The target was a gammaproteobacterial oligoketide cyclase/lipid transport protein, or possibly one domain of it. Its site paired a largely hydrophobic helical stretch with a loop between two strands.

Target sequence: MVTIERSALVNYSAGQMYALIDDIEQYPTFMQGCIKAEVLERTATQVTGRLTLGKAGLKYNFTTRNSVVPGRSMDMELLDGPFKSFDATWHFKPLSETACKVSLVMHFEWAGGFLGAAMEKLFQHSANSLVDALVDRAGKLYG

Starting 83-residue minibinder: SDLERELDRLIARALRIRRRMARRPERFPPSSPEMADINAILRFLFEVRGNPDEEAEEDAELIEEILDEAEARLDRLEARAAQ

Folding the sequences together gives this model.
């Protein structure tokens, strides 16, 4: 079981930061290792997304169903992928009308063997940089 | 480069181990976990060797971590192949 915990204080509103992570189809433009991203289904409270991740000759798809509270949180559960288990939660805590705390908590475990161990390192490397990548994208989009 | 030399060394080692296991198919059948591991390691090593994008600074650290895992597994596979 690997646990990733990252947070950042940013000078953008919770709604602004939530909108960036909710815009799944744009992940390839800023998420390290993401080649393709699709929204398969979207309702008021759930979004199903499929990502294609790849780096160093490794490539895999994974699909999550995300339960959302718009502007506040996204709770991701695994539907399909090379994980033994996976879950993640984004939280966007308002500090003011123009600032928030962005938090990511992620837990995962891969199947065994060399391929599983290699995929774990690739994914962990991508996940560790994800909050910083989101902050960088906010700077490009919101100024 | 140092990375290219390390990859060539690991590829040569992995091929020797696979050949040793393949000579004993009753113990290491093609479907065995050991053969699956060695083949996955070789596939990764060949992909990195043939793809210059893995030499980017950020990718280099990740690649070295995965190479360390590959080498640790080669150690275990070599010991098993010798038994």
């Amino acid at each position: 079981m690997v646990t990733i915990e990252r947070s950042a204080l940013v000078n953008y509103s919770a709604g602004q930061m939530y909108a960036l992570i909710d815009d799944i189809e744009q992940y390839p433009t800023f998420m390290q290792g993401c080649i393709k991203a699709e929204v398969l289904e979207r309702t008021a409270t759930q979004v199903t997304g499929r990502l294609t991740l790849g780096k160093a000759g490794l490539k895999y798809n994974f699909t999550t169903r995300n339960s959302v509270v718009p502007g506040r949180s996204m709770d991701m559960e695994l539907l399909d992928g090379p994980f033994k288990s996976f879950d993640a939660t984004w939280h966007f805590k308002p500090l003011s009308e123009t600032a928030c705390k962005v938090s990511l908590v992620m837990h995962f475990e891969w199947a065994g063997g060399f391929l599983g161990a290699a995929m774990e390192k690739l994914f962990q490397h991508s996940a560790n940089s994800l909050v910083d990548a989101l902050v960088d994208r906010a700077g490009k989009l919101y100024g | 480069s140092d990375l290219e030399r390390e990859l060539d060394r690991l590829i040569a080692r992995a091929l020797r181990i696979r050949r040793r296991m393949a000579r004993r198919p009753e113990r290491f059948p093609p479907s065995s976990p050991e053969m699956a591991d060695i083949n996955a390691i070789l596939r990764f090593l060949f992909e990195v060797r043939g793809n210059p994008d893995e030499e980017a600074e950020e990718d280099a650290e990740l690649i070295e971590e995965i190479l360390d895992e590959a080498e640790a597994r080669l150690d275990r596979l070599e010991a098993r192949a010798a038994q």

All structures and binding effects here were computed, not measured. On the target, the helical stretch followed Gly113 and ran from Phe114 to Leu122, while the strands and loop spanned Lys55 to Tyr60. The binder met them with its second and third helices. Each mutant was built on the current lead, initially the starting design, and compared with it.

With Asp37→Asn, Ile41→Val, Glu47→Asn and Ala70→Gln, the binder was predicted to grip the target far worse. Asp37 had hydrogen-bonded to the backbone of target Phe114, Ile41 and Ala70 had packed against that residue, and Glu47 had touched target Gly57. The mutant had no reliable pose. Disturbing the surroundings of Phe114 was a plausible cause, but no single substitution could be blamed.

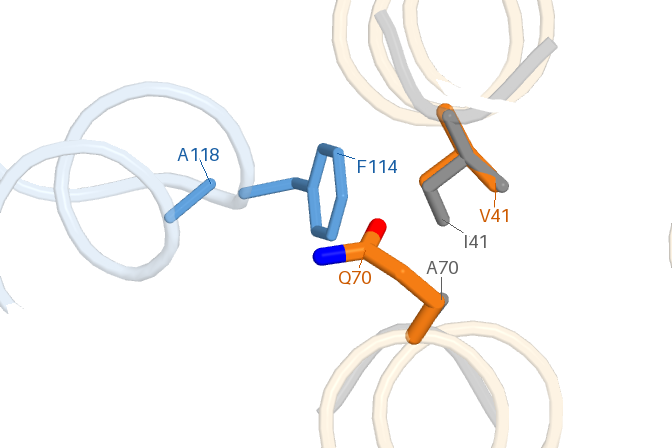
Ala70→Gln and Ile41→Val near target Phe114 and Ala118, overlaid on the earlier pose, with old side chains gray, new ones orange and target residues blue. These views use one predicted model apiece and draw its polar contacts as dashes; the discussion ignores those that don't recur across predictions.

Here's my read on Ile41→Met, Glu58→Gln, Glu65→Tyr and Arg73→Tyr: a large predicted loss in affinity. Ile41 and Arg73 had both touched target Phe114, Glu58 had hydrogen-bonded to target Gln32, and Glu65 had only grazed target Lys121. No convincing complex emerged, leaving the cause unclear.

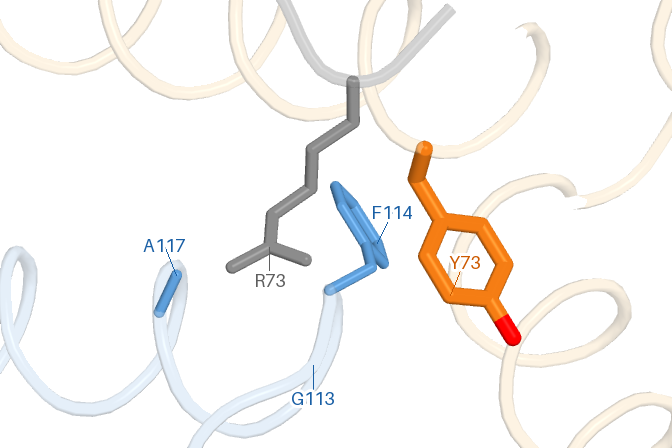
Arg73→Tyr beside target Gly113, Phe114 and Ala117.

Carrying Glu69→Pro, the design was expected to be a much weaker binder than the current lead. Glu69, in the third helix, had rested against target Phe114 and Ala117, and the mutant could not be placed with confidence. Proline lacks a backbone amide hydrogen, so it likely distorted this helix.

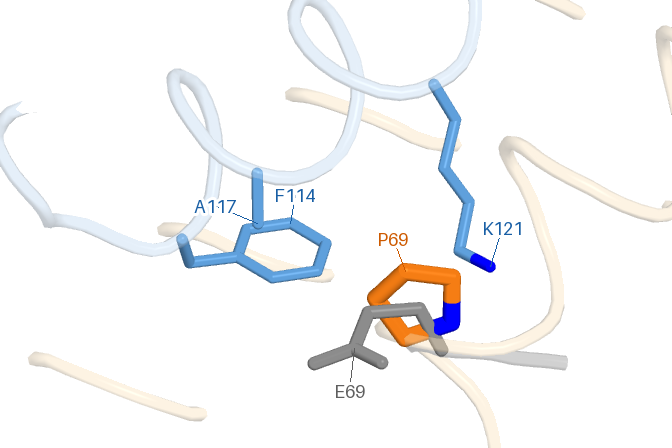
Glu69→Pro with target Phe114, Ala117 and Lys121.

With Glu58→Asp, the modelled grip was about the same. The shorter acid lost the hydrogen bond to target Gln32 and found no steady replacement, suggesting that this peripheral bond contributed little. The substitution was not kept.

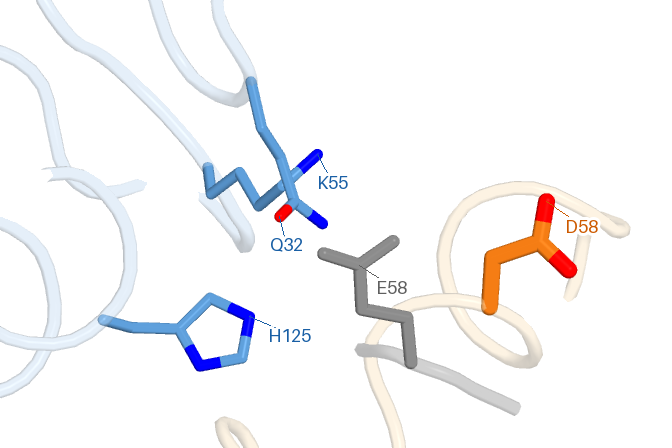
Glu58→Asp with target Gln32, Lys55 and His125.

My read on Arg73→Phe was a predicted gain in affinity. The third-helix arginine had packed on target Gly113 and Phe114 and hydrogen-bonded to the Gly113 backbone. Phenylalanine gave up that bond, kept the packing and also reached Ala117, although binder Glu69 lost touch with Phe114. A flat, nonpolar ring seemed to suit this greasy patch better than a charged group. This mutant became the current lead.

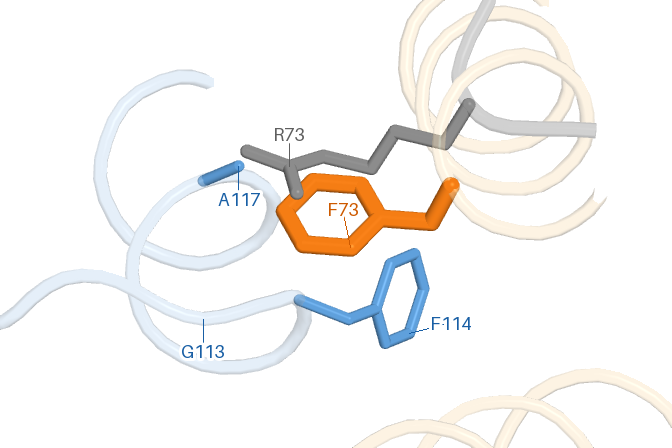
Arg73→Phe beside target Gly113, Phe114 and Ala117.

Carrying Phe44→Ala, Glu65→Asp, Ile66→Val and Ala70→Leu, the design was predicted to bind much more weakly than the current lead. Phe44 had covered target Leu58 and Phe114, whereas alanine only brushed Leu115. Asp65 lost the hydrogen bond to target His125 that Glu65 made in this lead.

The binder also shifted. Val66 met target Ala56 instead of Phe114, Ala118 and Lys121, Leu70 met Leu115 instead of Phe114, and binder Asp37 lost its backbone bond. Removing bulk in one place while adding it in another may have spoiled the fit around Phe114.

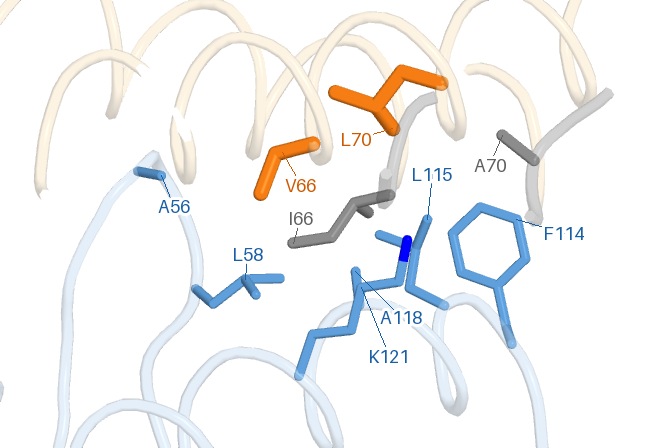
Ile66→Val and Ala70→Leu among target Ala56, Leu58, Phe114, Leu115, Ala118 and Lys121.

With Phe73→Asn, the computed grip was far worse. The ring's coverage of target Gly113, Phe114 and Ala117 gave way to no dependable pose at all. Asparagine is short and polar, and presumably lacked the packing surface that both phenylalanine and the long arginine had offered.

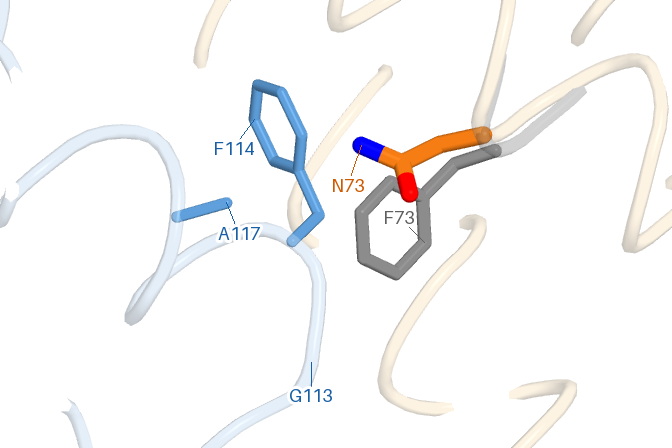
Phe73→Asn overlaid on the earlier pose, beside target Gly113, Phe114 and Ala117.

For Phe44→Tyr, my read was no real difference in predicted affinity. This second-helix ring still packed on target Leu58 and Phe114, and now also touched Gly57 and hydrogen-bonded to the Ala56 backbone. Elsewhere, binder Glu69 gained a salt bridge to target Lys121 but left Ala117, and binder Ile66 left Lys121. The gains and losses may have cancelled, and the lead stayed unchanged.

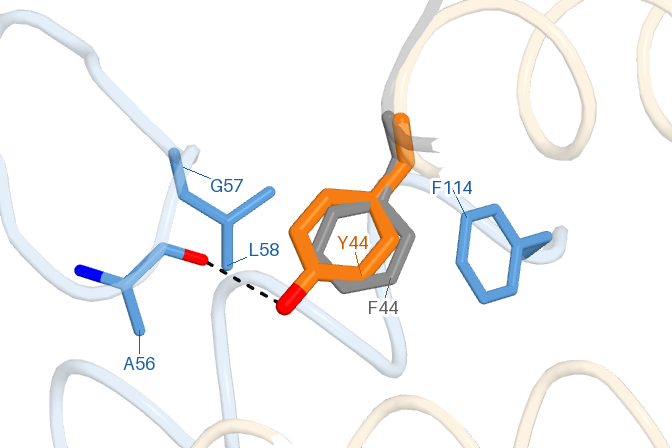
Phe44→Tyr with target Ala56, Gly57, Leu58 and Phe114.

Carrying Ala70→Lys, the design was modelled as a far weaker binder than the current lead. Alanine's methyl group had sat against target Phe114, and lysine left no credible pose. The spot probably had little room for a long, charged side chain, which fitted the poor showing of the combinations containing Gln70 or Leu70.

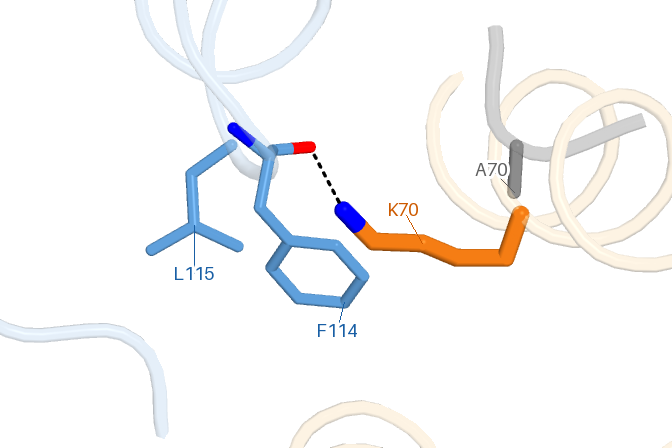
Ala70→Lys near target Phe114 and Leu115.

With Glu47→Leu, the binder was expected to hold on about as well as before. Both side chains lay against Gly57 in the target's loop, so this contact appeared indifferent to charge. The lead kept Glu47.

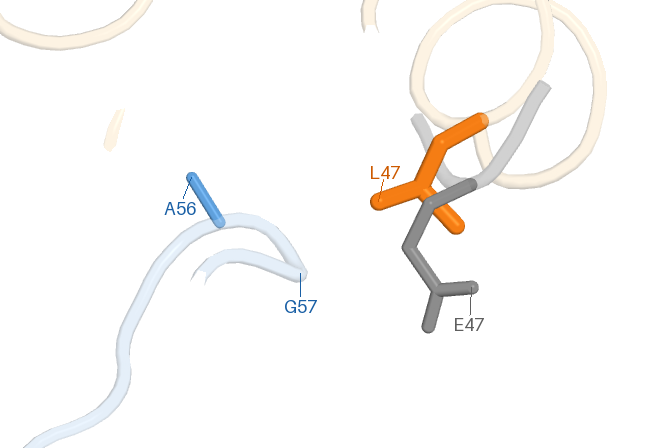
Glu47→Leu beside target Ala56 and Gly57.

I read Ile41→Leu, Glu65→Trp, Ile66→Ser and Phe73→Trp as a large loss in computed affinity. Ile41, Ile66 and Phe73 had all pressed on target Phe114, and Glu65 had bonded to target His125. The mutant found no trustworthy placement. Serine removed nonpolar bulk and the tryptophans may have crowded the interface, but these effects could not be separated.

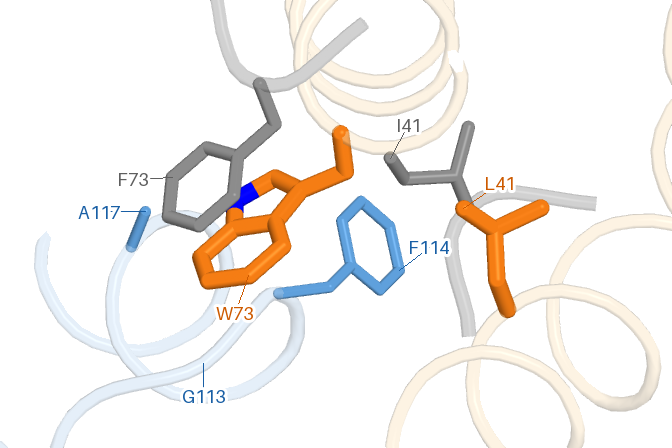
Phe73→Trp and Ile41→Leu near target Gly113, Phe114 and Ala117.

Carrying Val48→Ala, the design was predicted to bind much like the current lead. Valine had only skimmed target Ala56 and alanine made no lasting contact, so there was apparently little to lose. Val48 stayed.

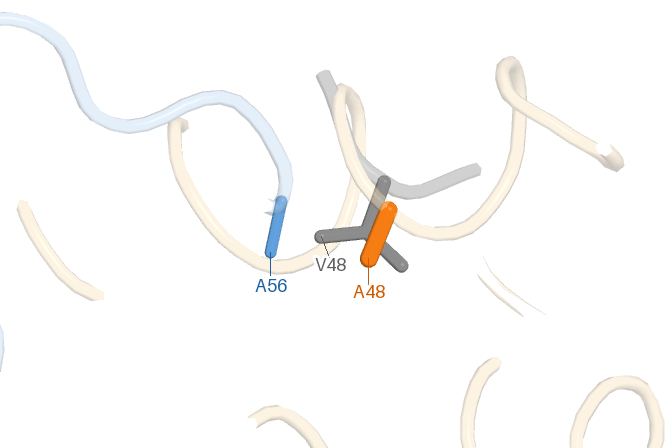
Val48→Ala near target Ala56.

With Ala40→Leu, Phe44→Tyr, Ile66→Val and Glu69→Ile, the binder was predicted to grip the target far better. Ala40 had hardly reached target Phe114, while leucine packed on both Phe114 and Leu115. Tyr44 again added the Ala56 backbone bond and the Gly57 contact. Val66 stayed on Phe114 and traded Ala118 and Lys121 for Leu122, and Ile69 added Phe114 to the glutamate's contacts with Ala117 and Lys121.

Around them, binder Arg43 bonded to the backbone of target Lys59, Glu47 formed a salt bridge with that lysine, and Glu65 packed on Lys121. Binder Asp59 lost its packing and salt bridge with target Lys55, and Leu62 left Lys121. Fuller nonpolar enclosure of Phe114 was a likely explanation. Tyr44 alone had been neutral and the others were not isolated, so the credit went to the set, which was carried forward as the current lead.

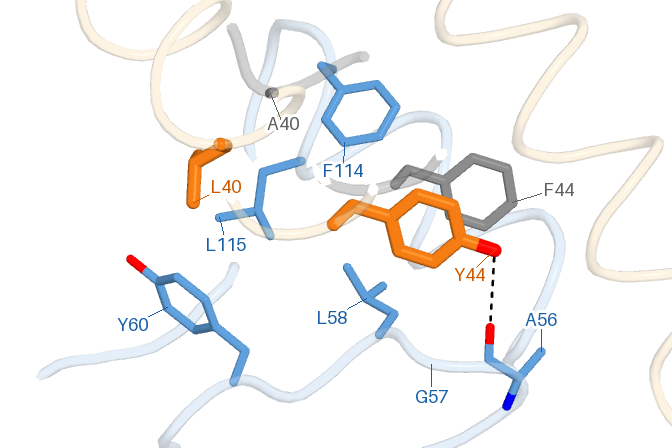
Phe44→Tyr and Ala40→Leu with target Ala56, Gly57, Leu58, Tyr60, Phe114 and Leu115.

My read on Asp37→Met, Leu40→Trp, Arg43→Phe and Asp59→Met was a steep drop in predicted affinity. Asp37 and Arg43 had bonded to the target backbone at Phe114 and Lys59, Leu40 had covered Phe114 and Leu115, and Asp59 had touched Ala56. No reliable pose remained. Methionine and phenylalanine side chains could not replace those bonds, and tryptophan may have been too large.

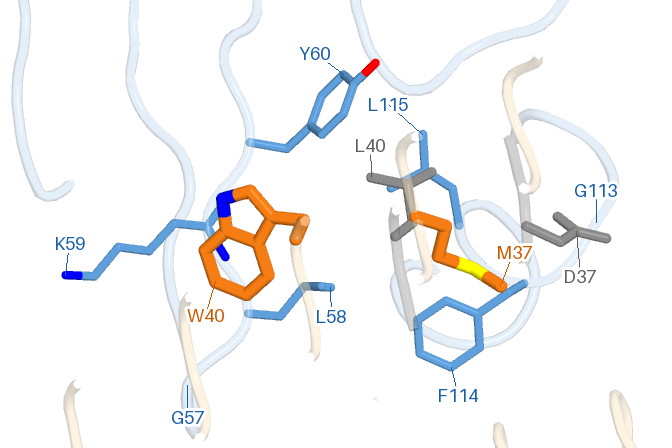
Leu40→Trp and Asp37→Met overlaid on the earlier pose, near target Gly57 to Tyr60 and Gly113 to Leu115.

Carrying Ile41→Asn, Arg43→Trp, Ile69→Thr and Phe73→Leu, the design was expected to bind far more weakly than the current lead. Ile41, Ile69 and Phe73 had all lined target Phe114, and Arg43 had held the target's Lys59 backbone. The mutant's placement was too uncertain to interpret, though a smaller, more polar lining was a plausible cause.

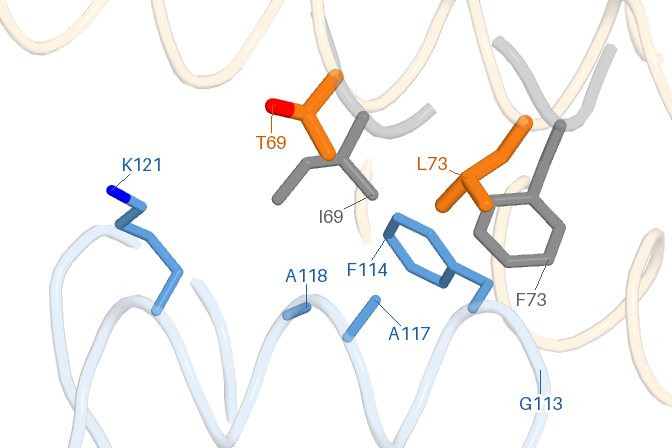
Ile69→Thr and Phe73→Leu overlaid on the earlier pose, near target Gly113, Phe114, Ala117, Ala118 and Lys121.

With Phe73→Ile, the modelled grip was far worse. Isoleucine still touched target Phe114 but missed Gly113 and Ala117. Binder Leu40 also lost target Leu115 and Arg43 lost its backbone bond, while Leu62 picked up target Ala56. Being hydrophobic was apparently not enough here: the branched side chain lacked the ring's reach and flat face.

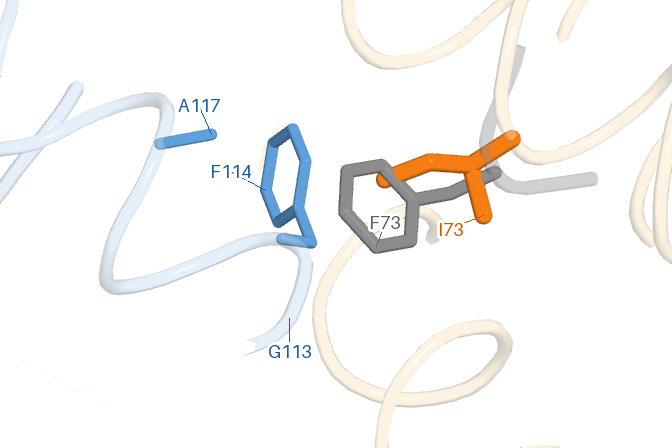
Phe73→Ile beside target Gly113, Phe114 and Ala117.

The best design overall combined Ala40→Leu, Phe44→Tyr, Ile66→Val, Glu69→Ile and Arg73→Phe. It had a confidently modelled interface and was predicted to bind far better than the start.

Final sequence: SDLERELDRLIARALRIRRRMARRPERFPPSSPEMADINLILRYLFEVRGNPDEEAEEDAELIEEVLDIAEAFLDRLEARAAQ

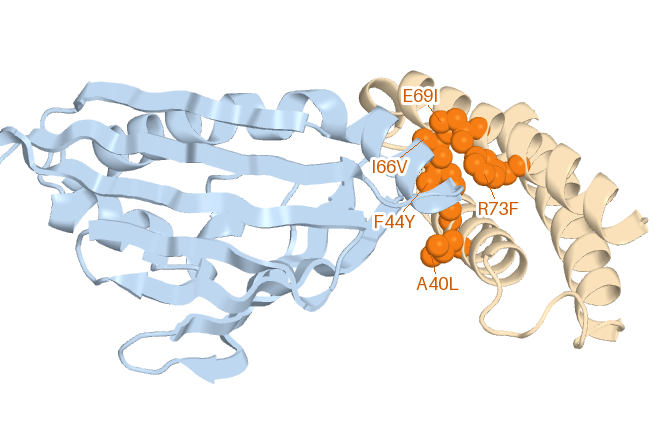
The final complex, with the target pale blue, the binder pale orange and side chains that differ from the start as orange spheres.

What the predictions favored was a close, nonpolar fit around target Phe114. The binder supplied it with aliphatic side chains at 40, 41, 66 and 69, a small alanine at 70, an aromatic ring at 44 (phenylalanine and tyrosine were comparable) and phenylalanine at 73. Polar contacts bordered that core: binder Asp37 and Arg43 bonded to the target backbone, while Glu47 and Glu65 paired with target Lys59 and Lys121. Their individual worth was not isolated in the final design. Positions 47, 48 and 58 tolerated the substitutions tried in earlier leads.

The clearest things to avoid were proline at 69, lysine at 70, and asparagine or isoleucine at 73. Combinations that stripped away the ring at 44, made the lining around target Phe114 more polar or introduced tryptophan were also predicted to fare badly.